The starting design is an 82-residue minibinder of three helices, modelled against the small ribosomal subunit protein uS8m from Pezizomycotina. Every structure and every outcome described here comes from computation, with nothing measured.

Starting design: DKALEKFLEDFEEYEDAAIDIGIKKGVSYKRIYKLMKIAFEMFIQSYAGDDDEKILEFAKHQKDALKKLDKRLKKLEKEAEQ

Target: MGIQQITNMCSHLQNASRARLGLTSLPNTKYNLALALALHRAGFISSITRGGPHPPTPEALMTYEPEPVTSANVATRRLWVGLKYWNEEPVLKELKPISKPSRLVTASLEQLNRVARGFPAGYMKGLQLGECLFVNTDRGVLEVREAVERKVGGLVLCKVK

In silico complex, binder last:
């Protein structure tokens, strides 16, 4: 169940960026939230808020304030993500799933360290400039350089550029 | 197709109501434009759900819808200054 959510999120966000949407939503799951927070920390998205699946009434729109993501917001049904653009090009250009339901890719700390340095390890090519790799670890979903700093390995979710 | 027509018709009805309310409440025209852009994107998700093909189809109409909105708000703003 869990990894299909990540595959779906990657496809959705890539499609939304190609369509030049400023705002798009995802199912409100712990896995989606964890990856969205990691993307935000890495600078790929501008905001994460919670909201319903439907627009507010016309009157409520005029006082509309996006809810910040907090533990108190768990009652909302969707995660709303702000997308970033630079010179009319998406900041979030590509999200490539690494682990899929048919093949899970786990990586040790040493493998992650190699990939972060630009060297291949197992099923992963080394990262190039501007690429980030996101890993689900015991410490949460982390970008690969943070995972190496915290000395953890885990399930490799996606490569993002 | 019928889903796209329904989406556009419902948004236009929403837009009419929202502009009227915003003007009556003294919301600036610049702010109304920003809020309606957000609303359009929420309408896409509401009507398309998680269907990426529908999301892309509906998003193609955003540029034209926002152009029409901008022209409409500029006309209303000019009339209010007269």
């Amino acid at each position: 169940m869990g990894i299909q959510q990540i595959t779906n999120m990657c496809s959705h966000l890539q499609n939304a960026s190609r369509a030049r949407l400023g705002l798009t939503s995802l199912p409100n799951t712990k896995y989606n939230l964890a990856l969205a927070l990691a993307l935000h920390r890495a600078g790929f998205i501008s905001s994460i808020t919670r909201g319903g699946p439907h627009p507010p009434t016309p009157e409520a729109l005029m006082t509309y304030e996006p809810e910040p993501v907090t533990s108190a917001n768990v009652a909302t049904r969707r995660l709303w993500v702000g997308l970033k653009y630079w010179n009319e090009e998406p900041v979030l250009k590509e999200l490539k799933p690494i682990s899929k339901p048919s093949r899970l890719v786990t990586a040790s700390l040493e493998q992650l360290n190699r990939v972060a340095r630009g060297f291949p390890a197992g099923y992963m090519k080394g990262l190039q400039l501007g690429e980030c790799l996101f890993v689900n670890t015991d410490r949460g979903v982390l970008e690969v350089r943070e995972a190496v700093e915290r000395k953890v390995g885990g399930l490799v979710l996606c490569k993002v550029k | 197709d019928k889903a796209l027509e329904k989406f556009l018709e419902d948004f236009e009805e929403y837009e009419d109501a929202a502009i009227d309310i915003g003007i009556k409440k003294g919301v600036s025209y610049k702010r109304i434009y920003k809020l309606m852009k957000i609303a359009f994107e929420m309408f896409i998700q509401s009507y398309a759900g998680d269907d990426d093909e529908k999301i892309l189809e509906f998003a193609k109409h955003q540029k034209d819808a926002l152009k029409k909105l901008d022209k409409r708000l500029k006309k209303l703003e000019k009339e209010a200054e007269q």

Binder helix 1 lies along target residues P56 to L61, with its Y14 hydrogen bonding to the target's P56 backbone. Helix 2 runs from target L61 and M62, past P55 and W80, to hydrogen bonds with G22 through S25. Binder D50, in the following loop, forms a salt bridge with target R78, and helix 3 meets target H12, N15, A19 and L21. This design is the first current lead.

## Mutant 1: I21V

I21V is a poorer predicted binder than the start. In helix 1, isoleucine packs against target P58 and E59. Valine, a carbon shorter, keeps E59 and touches M62 but loses P58, which suggests that covering the proline ring matters.

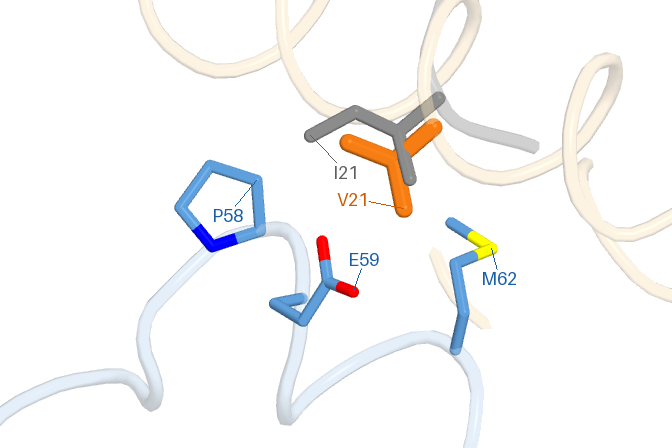
I21V beside target P58, E59 and M62, with the old side chain in gray, the new one in orange and the target's residues in blue. Each close-up shows one of several predicted models, with close polar atoms joined by dashes; the discussion ignores those that don't recur across predictions.

## Mutant 2: Q62R

With Q62R, predicted binding is greatly reduced. The glutamine in helix 3 only grazes target R20 and L21. Arginine is longer and positively charged, but the mutant cannot be placed reliably on the target, so contacts offer no explanation.

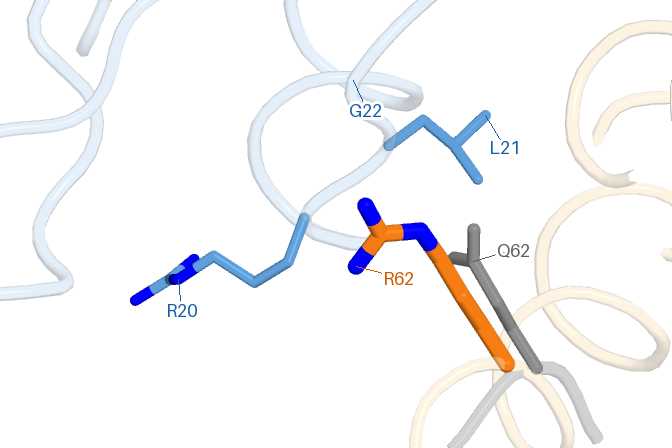
Q62R near target R20, L21 and G22.

## Mutant 3: Y14D/A17I/R31L

Y14D/A17I/R31L ranks far worse, and its pose is uncertain. In the current lead, Y14 covers target P56, T57, P58 and L61, A17 sits against P58, and R31 in helix 2 skims Y64 and E65. Replacing a broad aromatic ring with a small charged group is the likeliest cause, though the mutations are not separated.

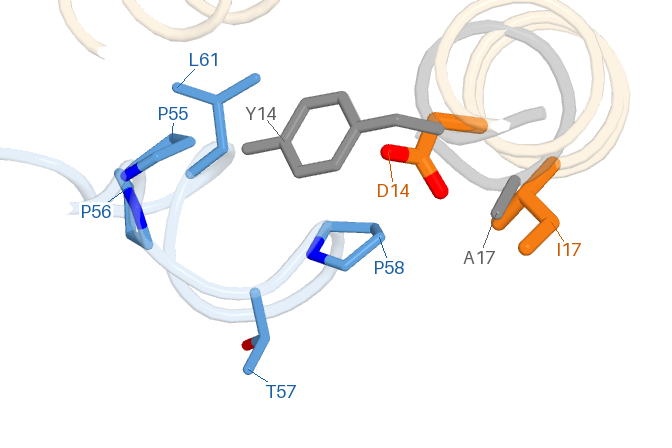
Y14D and A17I laid onto the earlier design's pose, with target P55, P56, T57, P58 and L61.

## Mutant 4: S46A

S46A is inferior by the score. The serine hydroxyl in helix 2 hydrogen bonds to target H54, whereas alanine merely brushes P53, H54 and P55. Only the hydroxyl is removed, so that bond probably contributes.

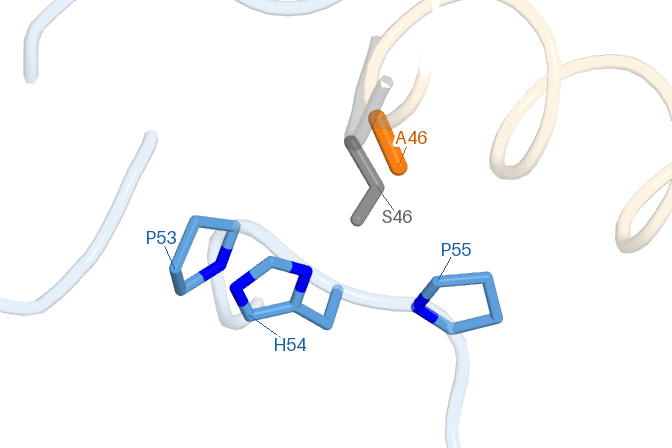
S46A next to target P53, H54 and P55.

## Mutant 5: Q45M

Q45M is predicted to be tolerated, ranking about level with the current lead, which is retained. Glutamine in helix 2 hydrogen bonds to target T24 and S25 and packs on S25 and W80. Methionine gives up those bonds and rests against H12 and W80, while binder L56 loses target A19. Nonpolar packing may make up for the lost polar contacts.

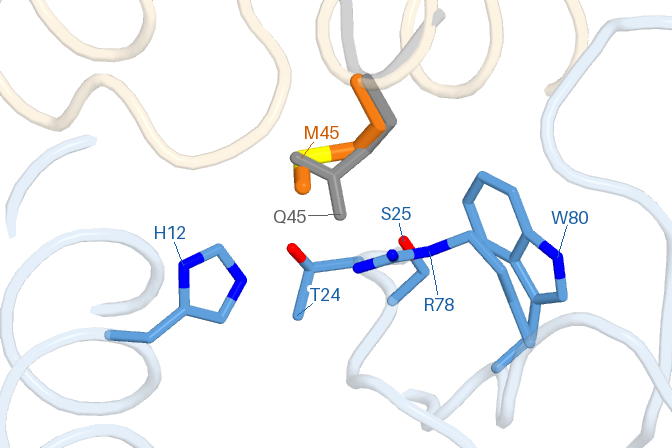
Q45M among target H12, T24, S25, R78 and W80.

## Mutant 6: I55F

I55F is a better predicted binder and becomes the current lead. Isoleucine in helix 3 hardly reaches target H12 and L21, but the larger phenylalanine packs against both and against A16. Binder Q45 also gains a hydrogen bond to target H12. The ring seems to fill an underused space, outweighing the loss of binder D50's salt bridge and D52's hydrogen bonds to target H12 and N15.

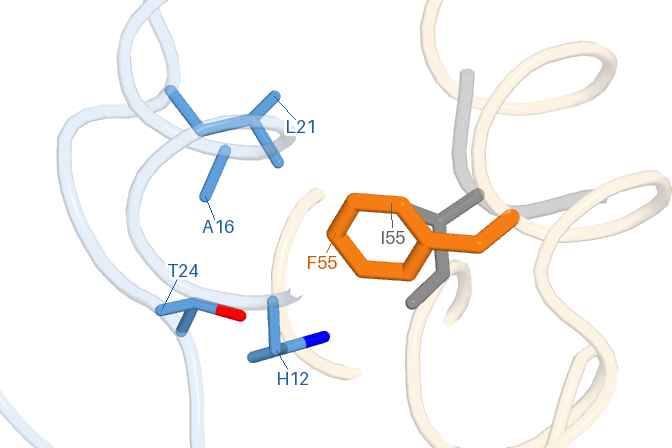
I55F with target H12, A16, L21 and T24.

## Mutant 7: A18Q/K25R/A59M

For A18Q/K25R/A59M, predicted binding is sharply reduced, and no dependable pose emerges. Beforehand, A18 and K25 in helix 1 meet target P58 and E59, the latter through a salt bridge, and A59 in helix 3 touches target L21. Larger side chains may crowd the close-fitting alanine sites, but no single mutation can be blamed.

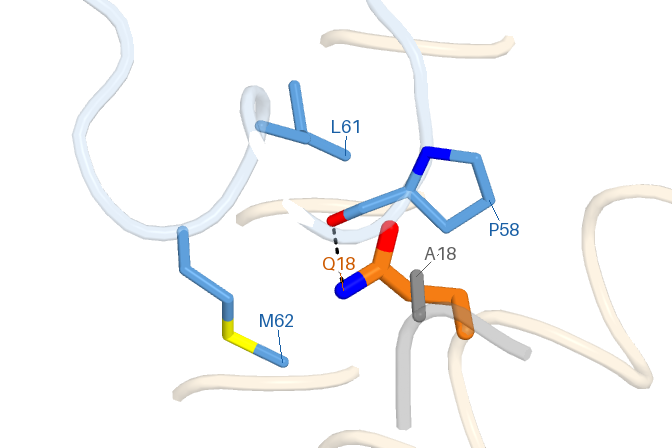
A18Q near target P58, L61 and M62.

## Mutant 8: Q45N/F58L/Q62R

Q45N/F58L/Q62R ranks better and takes over as the current lead, with I55F retained. The shorter N45 keeps the hydrogen bonds to target T24 and S25 and adds packing on T24, though it loses H12. R62 now hydrogen bonds to the target's R20 backbone and packs on R20 and L21. Binder position 58, in helix 3, has no consistent target contact as either residue.

Elsewhere, binder D50 regains target R78, D52 bonds to target S11, and E41 shifts its packing onto target L21, which binder A59 leaves. The credit cannot be divided. Since Q62R alone ranks far worse in the starting design, its effect appears to depend on the surrounding sequence.

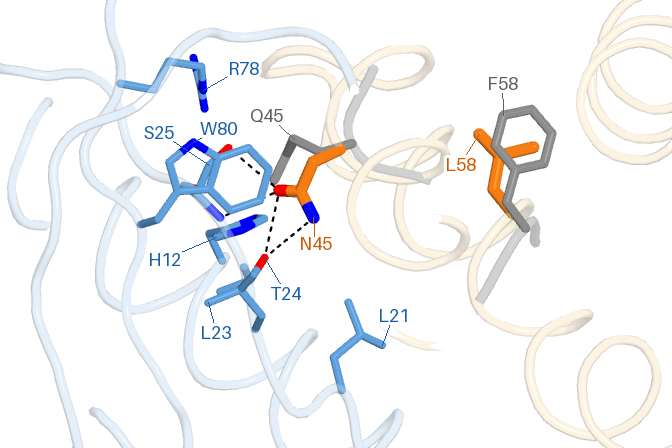
Q45N and F58L, with target H12, L21, L23, T24, S25, R78 and W80.

## Mutant 9: I21L/K25Y/L56R

I21L/K25Y/L56R is a much poorer predicted binder. Leucine at binder position 21 keeps target P58 and E59 but loses M62. Tyrosine packs on M62, where K25 in the current lead touches T63, and R56 meets target N15 just as L56 does. Binder A18 loses target P58, while S46 gains a bond to the target's P53 backbone. Helix 1 may sit less well, but these modest shifts do not fully explain the drop.

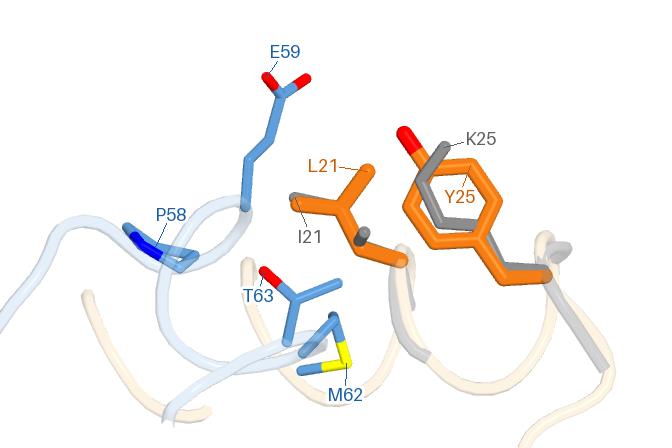
I21L and K25Y beside target P58, E59, M62 and T63.

## Mutant 10: F55S

F55S is predicted to be severely damaging. In the current lead, the phenylalanine lies against target H12, N15, A16 and L21; with serine, the binder has no convincing placement. Alongside I55F, this suggests that the site wants a large hydrophobic side chain.

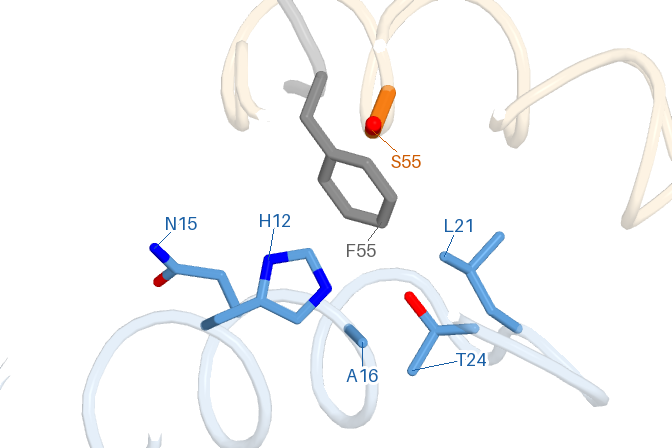
F55S with target H12, N15, A16, L21 and T24.

## Mutant 11: L35M/I38K/E41H

L35M/I38K/E41H, all in helix 2, ranks worse. M35 keeps target L61 but loses M62, and K38 packs on target L23, which isoleucine only grazes. H41 retains glutamate's hydrogen bond to the target's G22 backbone but not the one to L23. Binder N45 and R62 also loosen their hold on target S25 and L21, respectively. Together, these losses may outweigh the new packing.

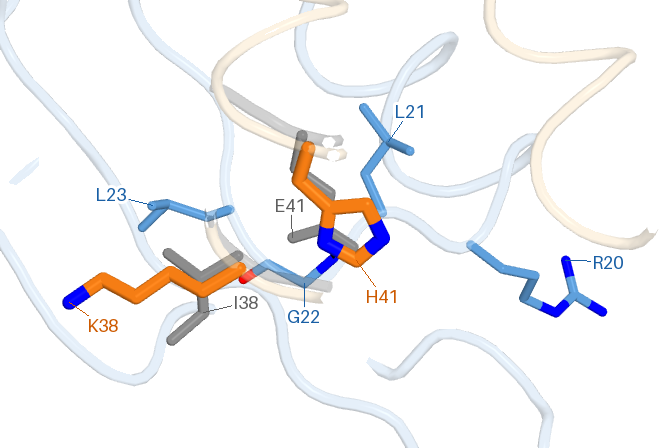
E41H and I38K near target R20, L21, G22 and L23.

## Mutant 12: I32M/L35F/R62V

By the score, I32M/L35F/R62V is far inferior. In helix 2, M32 still touches target M62, and F35 still covers L61 and M62. Valine, however, makes none of R62's contacts with target R20 and L21. That is the most visible loss, although the changed shapes in helix 2 could also contribute.

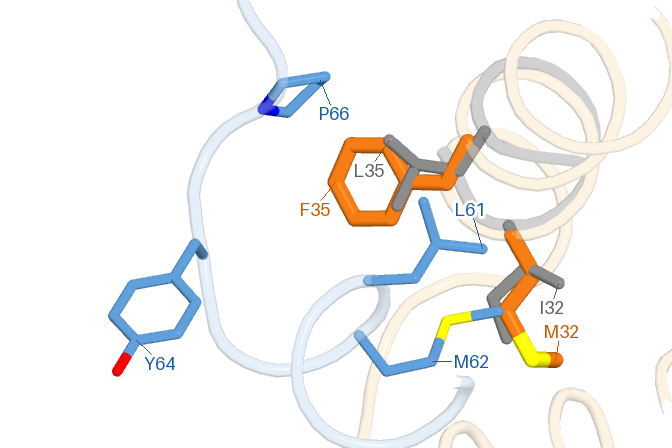
L35F and I32M beside target L61, M62, Y64 and P66.

## Mutant 13: I32W

I32W greatly reduces predicted binding. Tryptophan reaches target L61 as well as isoleucine's partner M62, and binder R31, M42 and S46 all gain contacts. Yet binder A18 loses target P58, and N45 loses a hydrogen bond to target S25. The bulky ring may nudge the binder out of position, so added contacts need not mean a better fit.

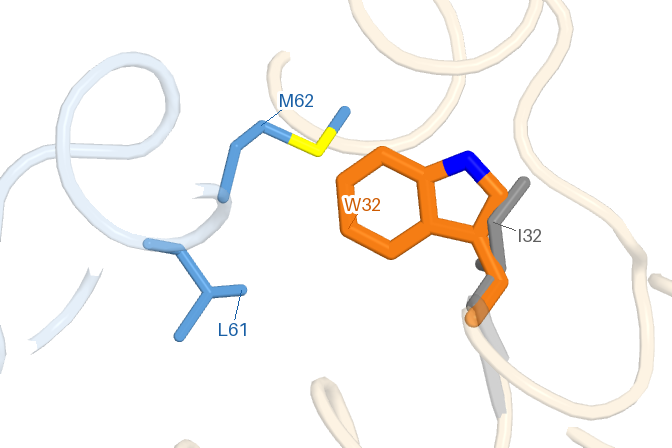
I32W against target L61 and M62.

## Mutant 14: D52E

With D52E, predicted binding is improved, and this mutant becomes the current lead. Aspartate in helix 3 hydrogen bonds to target S11. Glutamate instead bonds to H12 and N15 and packs on H12. Binder M42 also gains target P56, and S46 bonds to the target's P53 backbone. The extra methylene probably lets the same charge reach partners that aspartate has lost since I55F.

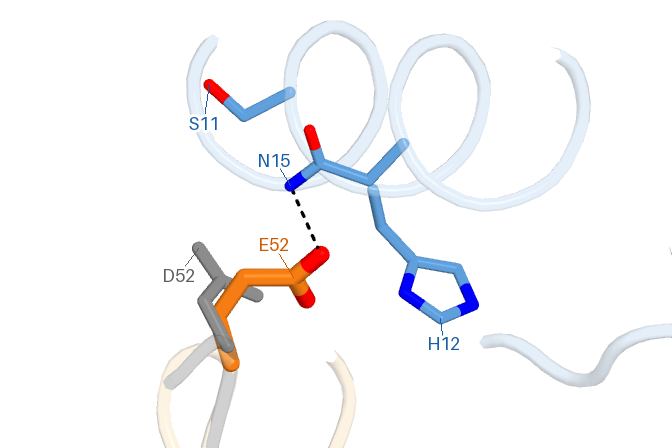
D52E with target S11, H12 and N15.

## Mutant 15: K25R

K25R is a poorer predicted binder. Lysine packs on target T63, whereas arginine hydrogen bonds to the target's E59 backbone. Binder I21 and I32 both lose target M62, and N45 loses a bond to target S25. The charge is unchanged, so the cost plausibly lies in disturbed packing around the methionine.

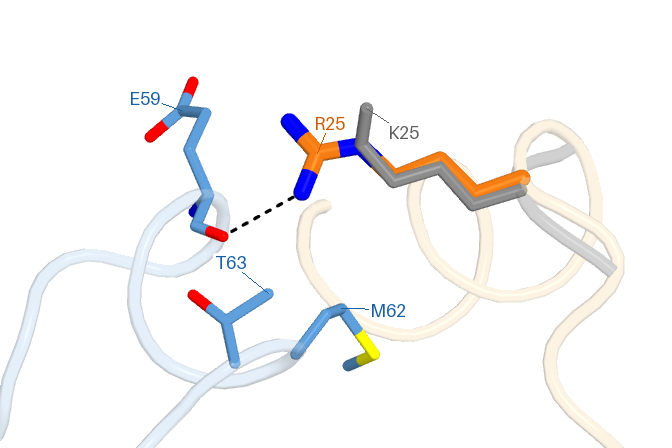
K25R near target E59, M62 and T63.

## Mutant 16: I38M/F43H/D50E

I38M/F43H/D50E ranks far worse. M38 packs on target Y64, where isoleucine skims L23, and H43 keeps phenylalanine's contact with target P55 using a more polar ring. E50 loses the salt bridge to target R78. Other contacts shuffle, with binder N45 and S46 losing bonds to target S25 and P53. The salt bridge alone is a doubtful explanation, since I55F ranks better despite losing it.

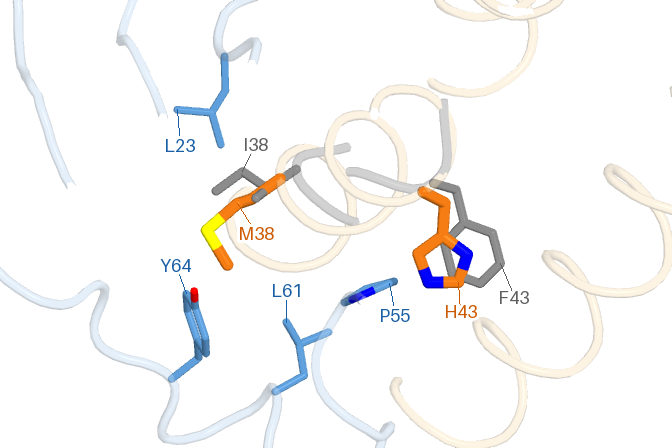
I38M and F43H with target L23, P55, L61 and Y64.

## The final design and what the target wants

The best design overall is mutant 14, which carries Q45N/D52E/I55F/F58L/Q62R. It ranks far better than the start, and its interface is predicted with confidence.

Final design: DKALEKFLEDFEEYEDAAIDIGIKKGVSYKRIYKLMKIAFEMFINSYAGDDEEKFLELAKHRKDALKKLDKRLKKLEKEAEQ

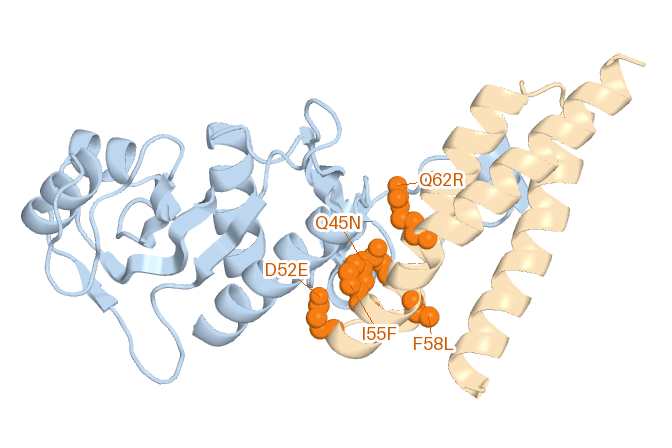
The whole final complex, with the target in pale blue, the binder in pale orange and the side chains that differ from the start as orange spheres.

The predictions favor a large hydrophobic ring at binder position 55, against target H12, N15, A16 and L21, and the longer glutamate at 52 to reach target H12 and N15. Arginine at 62 suits target R20 and L21 in the final setting, though not as a lone change to the start.

In the middle of the interface, they favor the hydroxyl of binder S46 beside target H54. Binder N45 bonds to target T24 and S25, although methionine is tolerated there in the starting design. Binder E41 meets the target's G22 and L23 backbone, and D50 pairs with target R78, but neither is tested alone.

Along target P55 to T63, the favored surface is close-fitting and mostly nonpolar: binder Y14, A17, A18, I21, I32, L35, M42 and F43, with lysine at 25. Of these, only positions 21, 25 and 32 are tested singly. The predictions argue against shrinking binder I21 or F55, removing the S46 hydroxyl, and placing bulkier residues at 25 or 32, where they appear to disturb the packing on target P58 and M62.